# Shaping a minibinder against a Fusobacterium necrophorum protein

The starting design is a helical minibinder of 66 residues that rests mainly on the strands of its target, an N-acetyltransferase domain-containing protein from Fusobacterium necrophorum. Every structure and binding outcome described here is predicted by computation, not measured.

Target sequence: MRELTKREIEEKEEYIKTLRGKEEYKFYFSDESLNMPVRAWMDGGYYIDLTEYAGTFFLGAIKLQEEANSFGVVALIRQLVEEYGELCLWCYKENKQSMRFHDTFERSKKWNVKRFVDKKISLIMIERWENEKLGKFKKRI

Starting binder: LEEIVADLNSGKIKPEEAARRLVELTKGMSEEEVVRVFTRVRSMLPPENRFKAPLVIAFYRKYLPR

Structure prediction before any mutation:
Amino acid sequence: MRELTKREIEEKEEYIKTLRGKEEYKFYFSDESLNMPVRAWMDGGYYIDLTEYAGTFFLGAIKLQEEANSFGVVALIRQLVEEYGELCLWCYKENKQSMRFHDTFERSKKWNVKRFVDKKISLIMIERWENEKLGKFKKRI
Amino acid sequence: LEEIVADLNSGKIKPEEAARRLVELTKGMSEEEVVRVFTRVRSMLPPENRFKAPLVIAFYRKYLPR
Repeated sequence: MRELTKREIEEKEEYIKTLRGKEEYKFYFSDESLNMPVRAWMDGGYYIDLTEYAGTFFLGAIKLQEEANSFGVVALIRQLVEEYGELCLWCYKENKQSMRFHDTFERSKKWNVKRFVDKKISLIMIERWENEKLGKFKKRI
Repeated sequence: LEEIVADLNSGKIKPEEAARRLVELTKGMSEEEVVRVFTRVRSMLPPENRFKAPLVIAFYRKYLPR
């Protein structure tokens, strides 16, 4: 994954809005600053961005090539969770690919995940392992 | 606002319902005012329920007209 510069994000504004408009995520607000990502990545068959809102960082990923694998996306998620301490992903339940992706994180013991699912959406919060002495303390109970 | 957060925290309402109420409550507000509302929501939740704030945000963004 290659991180876009601020200039590239600005130059690609209409393309980014088009990509986001095709997804079920509904990232659009009336305020332009809330509609544009603070960081974005391309290459490797995905478009990925990070939006900040009210102290929360939301990650969106759009598959651009059917043959792309998610290893680069997962590696980026690990990096961002370490950098920001927490990271939020959500999707509409109609997006079965994203739902399976959320399922994978929830089931993995390598990730500190809280998940909420109702009749319309799935959301995961992925948090940095801290203060819990991971690996030494885990599951003795 | 305080009532919505209290109901959300106790489980009386779910995040989707909280978001619907916040869409109504925030009608006519600037985007900056809305950001302050959600910042307060996040701060008013105890650590075990704080994950509910981004969930309300996600539903709120779904209901916001374009």

The binder's fourth helix supplies most of the interface, laying F51, P54, L55, I57, A58 and F59 across a hydrophobic surface that includes target F58, W90, F116 and L123. From the third helix, V35 and F38 meet target Y53, and R42 forms a salt bridge with target E86. Each mutant is made from, and compared with, the best design so far, called the parent.

## The faces of helices 3 and 4

What does L55K, in the binder's fourth helix, do? Predicted binding is weaker. Leucine lies against target F116 and L123, whereas the lysine mutant cannot be placed reliably on the target. A charge is probably costly to bury on such a greasy patch.

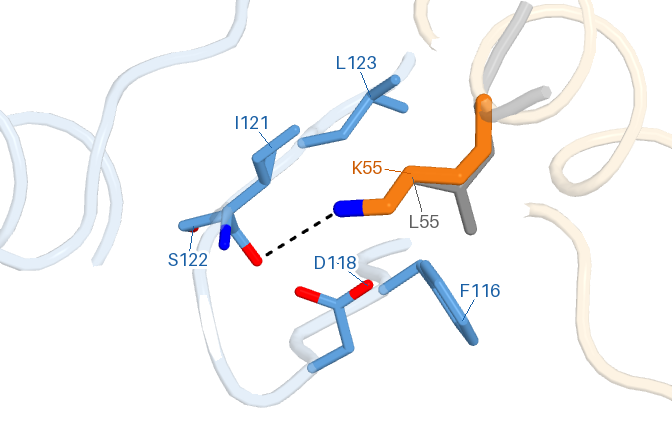
L55K near target F116 and L123, with the old side chain gray, the new one orange and target residues blue. Throughout, dashed lines are the polar contacts of just the one model drawn; the text follows the consensus of the predictions, so the two can differ.

What about pairing E31P in the third helix with R61H in the fourth? This mutant is predicted to bind far more tightly and becomes the parent. Binder E31 has no steady partner, but proline rests against target D31. R61 only grazes the target, but histidine packs against target F29 and Y53 and hydrogen-bonds to S30 and Y53. A compact polar ring seems well suited to that mix of aromatic and hydroxyl groups, though this comparison alone cannot divide the credit between the edits.

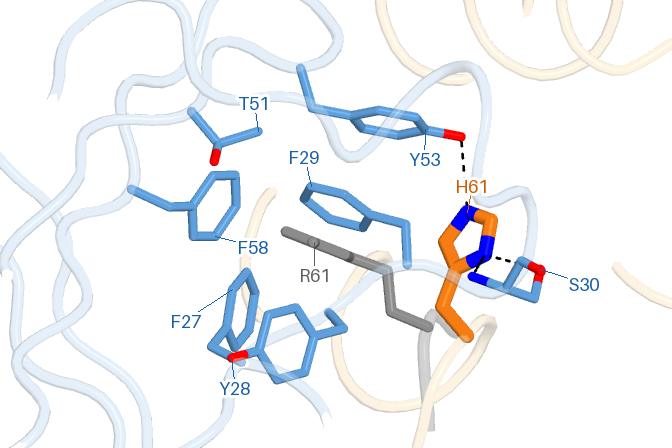
R61H among target Y28, F29, S30 and Y53.

How does Y63R fare, near the binder's C-terminus? The modelled interface deteriorates. Tyrosine leans on target K120, while arginine finds no lasting partner, and binder E16 also stops packing against K120. A positive charge may be a poor neighbor for that lysine.

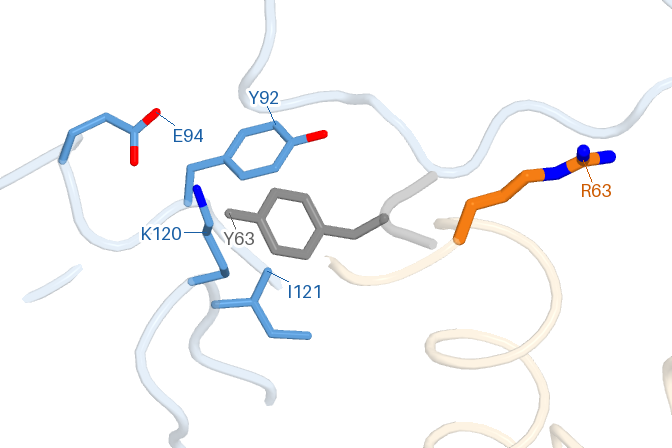
Y63R beside target Y92, K120 and I121.

What comes of enlarging a small fourth-helix residue with A53L? The predicted effect is negative. Alanine makes no steady contact, and leucine merely brushes target A54 and T56. Meanwhile binder E16 loses its hold on target K120, and binder F59 leaves target F116, suggesting that the added bulk shifts the binder.

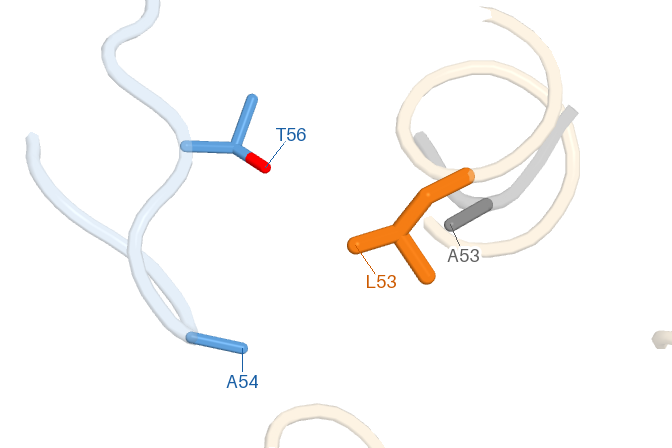
A53L near target A54 and T56.

And if F38I trades a third-helix ring for a branched chain? The mutant is predicted to bind more weakly. Isoleucine keeps the contact with target Y53 and adds A54, so the contacts do not explain the loss. Perhaps a flat ring fits the tyrosine better.

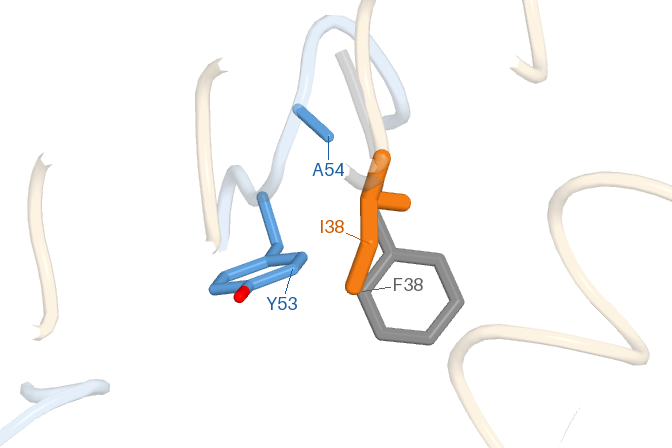
F38I beside target Y53 and A54.

Suppose the ring stays, as F38Y, while A58G trims the fourth helix? Predicted binding is much weaker. Tyrosine still meets target Y53 and adds a hydrogen bond to T56, but glycine gives up alanine's packing against target W90, and binder P31 and V35 lose contacts too. Glycine may loosen the helix, or the hydroxyl may displace the binder; either edit could be responsible.

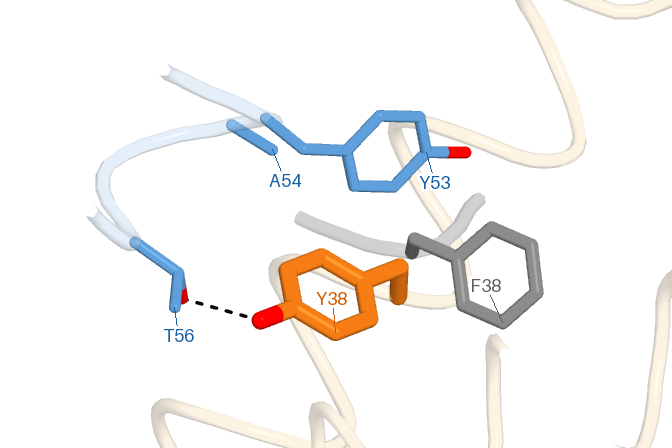
F38Y with target Y53, A54 and T56.

## The charged rim and its neighbors

What happens when E16W puts a large aromatic on the second helix? The modelled interface deteriorates. Glutamate, although close to the like charge of target D118, forms a salt bridge with target K120. Tryptophan lies against target K119 instead, which apparently does not make up for the original interaction.

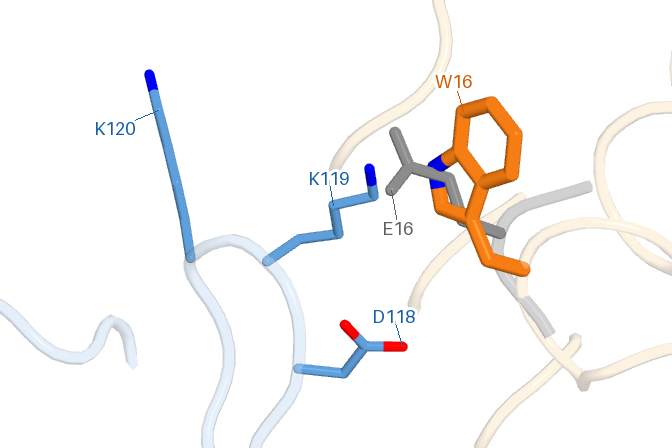
E16W near target D118, K119 and K120.

How does the binder take F38P together with H61R, a return to arginine? The predicted effect is strongly negative. No dependable bound arrangement emerges, whereas the parent holds target Y53 with both residues. Proline in mid-helix may distort the backbone, and arginine may be unable to copy histidine's hydrogen bonds, but the two effects are not separated here.

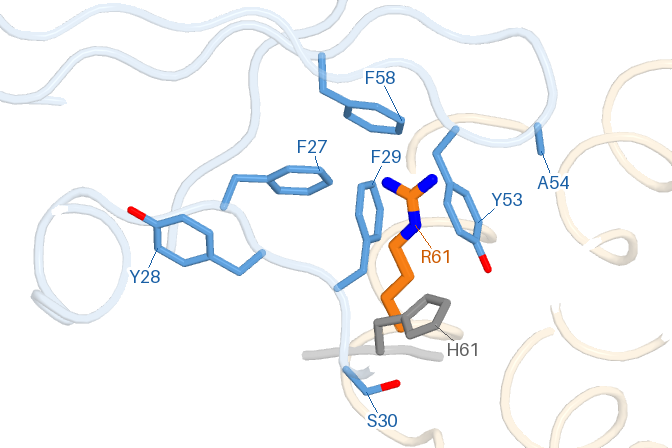
H61R, laid onto the parent's pose, near target F29, S30 and Y53.

What if R42M and K62Y remove a positive charge from each of the two main helices? The mutant is predicted to bind far more weakly, and its position on the target becomes uncertain. Binder R42 touches target G55 and pairs with E86, while binder K62 only skims target W90 and Y92. Losing the salt bridge is a plausible cause, though the new tyrosine may also interfere.

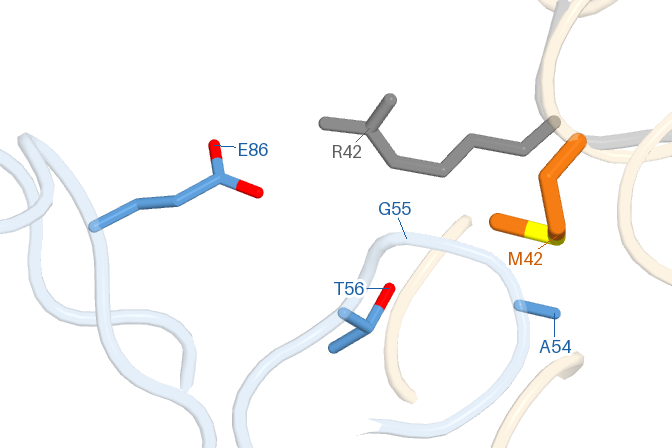
R42M, laid onto the parent's pose, near target G55 and E86.

What does E48G do in the loop before the fourth helix? Predicted binding is much weaker, with no convincing placement. Glutamate hardly reaches target K114, so direct contacts explain little. Glycine's flexibility might unsettle the loop that positions the helix.

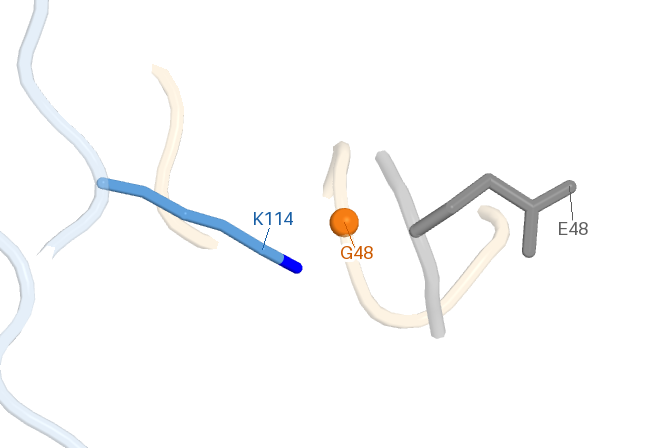
E48G, laid onto the parent's pose, beside target K114.

Where do P54A and Y63Q, both in the fourth helix, leave the design? Predicted binding is about the same, and the parent is kept. Alanine only brushes target T56, F58 and C88, where proline packs, and glutamine loses tyrosine's contact with target K120. New contacts may compensate: binder R50 forms a salt bridge with target E86, and binder F51 reaches target R115 and F116.

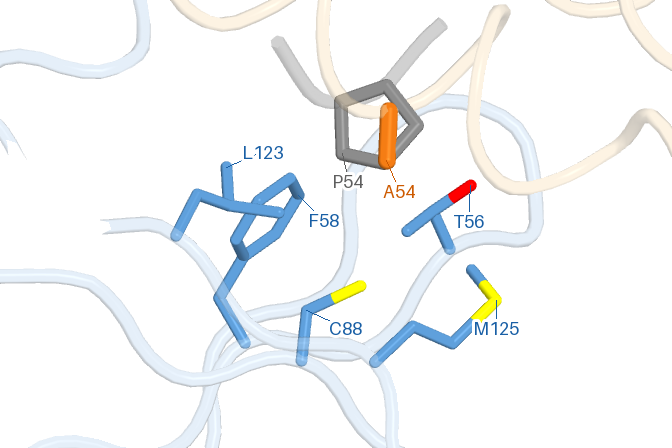
P54A among target T56, F58, C88 and M125.

What follows when P31E and R42E add acidic residues to the third helix? The modelled interface deteriorates sharply, leaving no trustworthy pose. In the parent, these positions face target D31 and E86, both acidic. Charge repulsion is a reasonable explanation at either site.

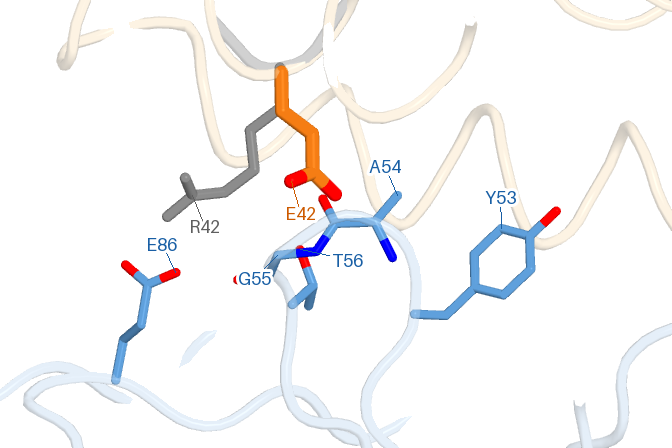
R42E, laid onto the parent's pose, near target G55 and E86.

## The target's S30 loop and hydrophobic strands

What does H61A do by itself? The mutant is predicted to bind more weakly. Alanine still touches target F29 but loses the packing against Y53 and the hydrogen bonds to S30 and Y53. This single edit supports the idea that histidine contributes in its own right.

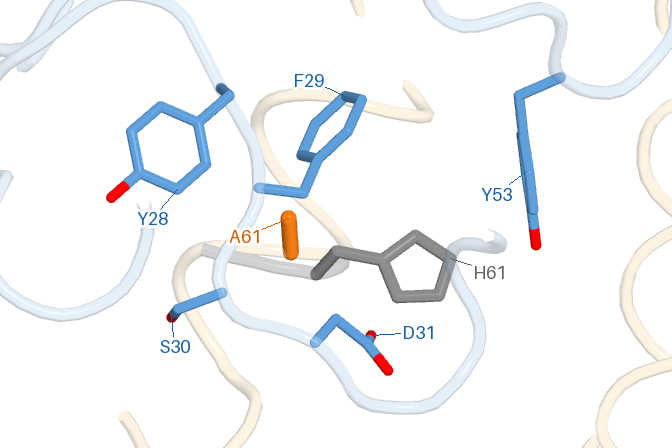
H61A beside target F29, S30 and Y53.

How does a larger, aromatic side chain fare in L55Y? The predicted effect is strongly negative. Tyrosine keeps leucine's partners, target F116 and L123, and even hydrogen-bonds to the target backbone from K114 to F116. Binder E16 loses its salt bridge to target K120, but the contacts hardly explain so large a drop. With lysine also unfavorable, the site seems to prefer a moderately sized, wholly nonpolar residue.

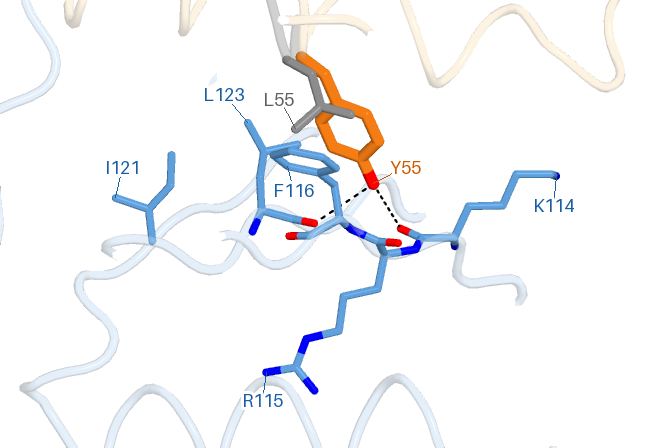
L55Y among target K114, R115, F116 and L123.

What about a flexible hydrophobic chain, as in H61M? Predicted binding is far weaker, and the binder has no well-defined placement. Methionine cannot reproduce histidine's hydrogen bonds to target S30 and Y53. Alanine lacks them too and costs less, so methionine's length or shape probably adds a further penalty.

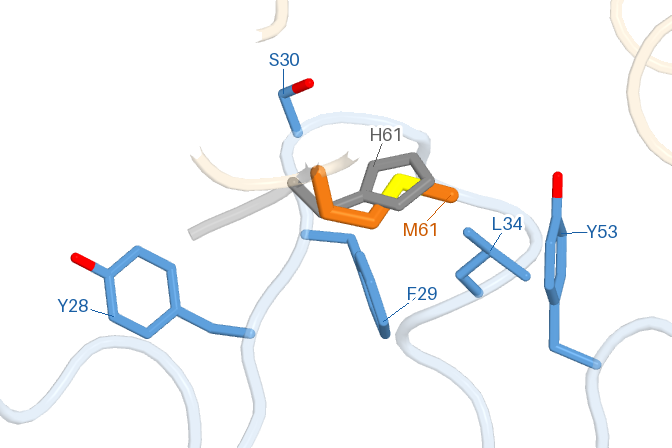
H61M near target F29, S30, L34 and Y53.

Suppose that position stays polar, as H61Q, alongside P31Y? The modelled interface deteriorates severely, and no reliable complex forms. Glutamine can hydrogen-bond but lacks the ring that lies against target F29 and Y53, while tyrosine is much bulkier than the proline beside target D31. Either mismatch could matter.

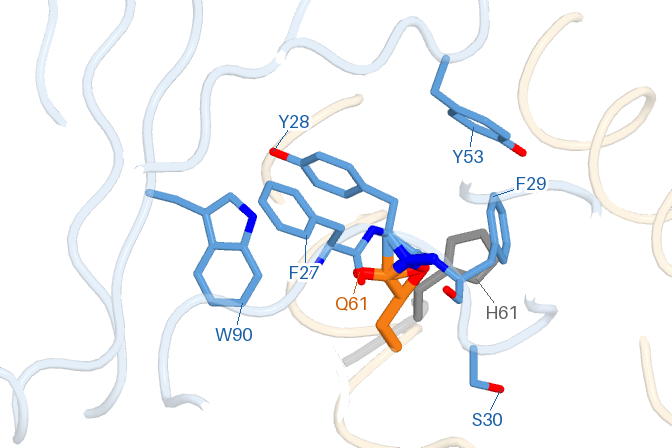
H61Q near target F29, S30, Y53 and W90.

What does P31S do on its own? The predicted effect is negative. Serine does not maintain proline's contact with target D31, and binder F51 parts from target M125. Proline thus appears to contribute as well, perhaps through both packing and rigidity at the start of the third helix.

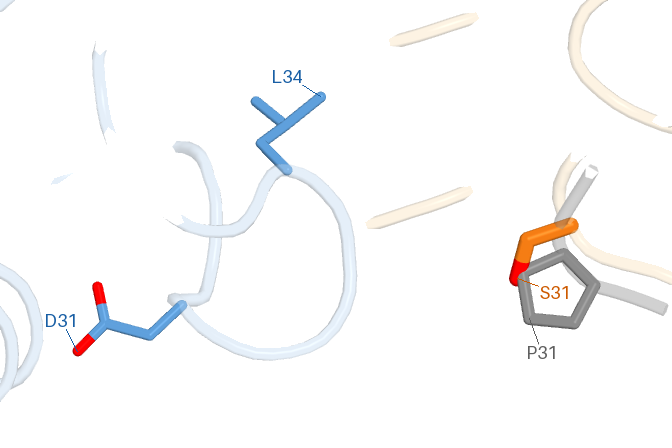
P31S beside target D31 and L34.

How do E48K in the loop and F59N in the fourth helix combine? The mutant is predicted to bind more weakly. Lysine, like glutamate, only grazes target K114. Asparagine gives up phenylalanine's packing against target F116, K120 and I121 for glancing contacts with D118 and I121. The lost hydrophobic surface is a likely cause, although the charge reversal cannot be excluded.

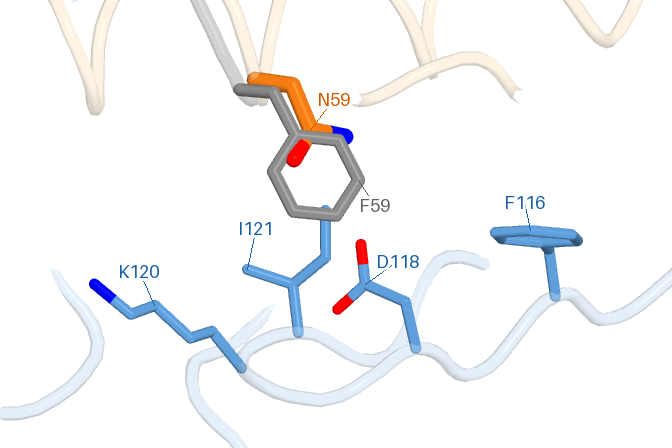
F59N among target F116, D118, K120 and I121.

What happens when A58I adds bulk midway along the fourth helix? Predicted binding is stronger, and the edit is carried forward. Isoleucine keeps alanine's contact with target W90 and also reaches target F58, although binder E16 loses some packing against target K120. The larger nonpolar side chain probably fills spare room beside the two aromatic rings.

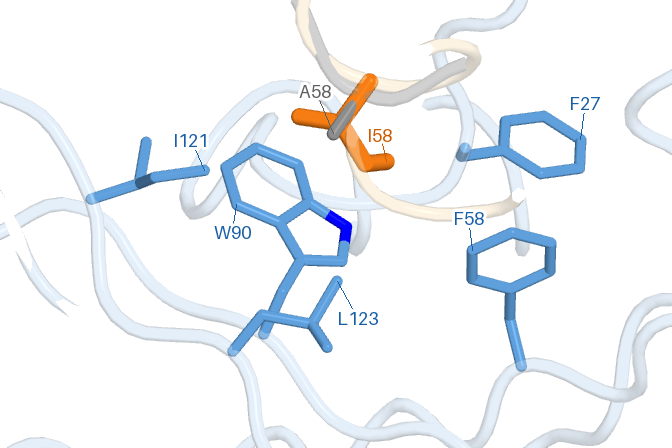
A58I among target F58, W90, I121 and L123.

## The interface as a whole

The best design carries E31P, A58I and R61H, and is predicted to bind far more tightly than the starting design, with a confidently modelled interface.

Final binder: LEEIVADLNSGKIKPEEAARRLVELTKGMSPEEVVRVFTRVRSMLPPENRFKAPLVIIFYHKYLPR

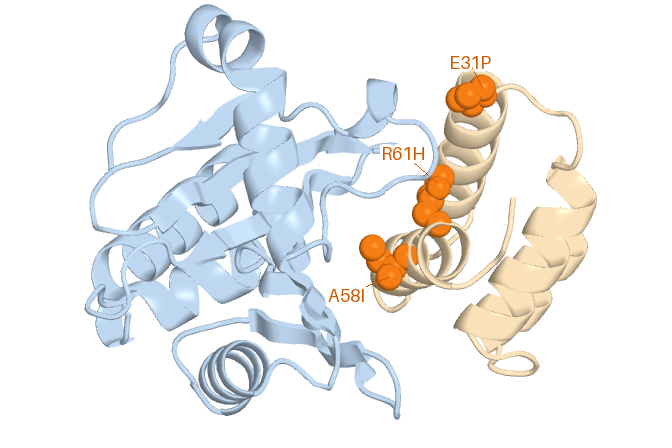
The final complex, with the target pale blue, the binder pale orange and the side chains that differ from the start as orange spheres.

The predictions favor a closely fitted hydrophobic face on the binder's fourth helix: leucine at 55 against target F116 and L123, isoleucine at 58 against target F58 and W90, and probably phenylalanine at 59. At binder position 61 they favor histidine, which combines ring packing with hydrogen bonds to target S30 and Y53. On the third helix they favor proline at 31, phenylalanine at 38 and, on the evidence of paired edits only, arginine at 42 opposite target E86. At the rim, binder E16 and Y63 suit the surroundings of target K120.

The predictions argue against lysine or tyrosine at binder position 55, extra bulk at 53, arginine at 63, glycine at loop position 48, and probably acidic residues facing target D31 and E86. Added contacts alone do not ensure stronger predicted binding: a larger side chain seems to help only where the target offers both room and matching chemistry.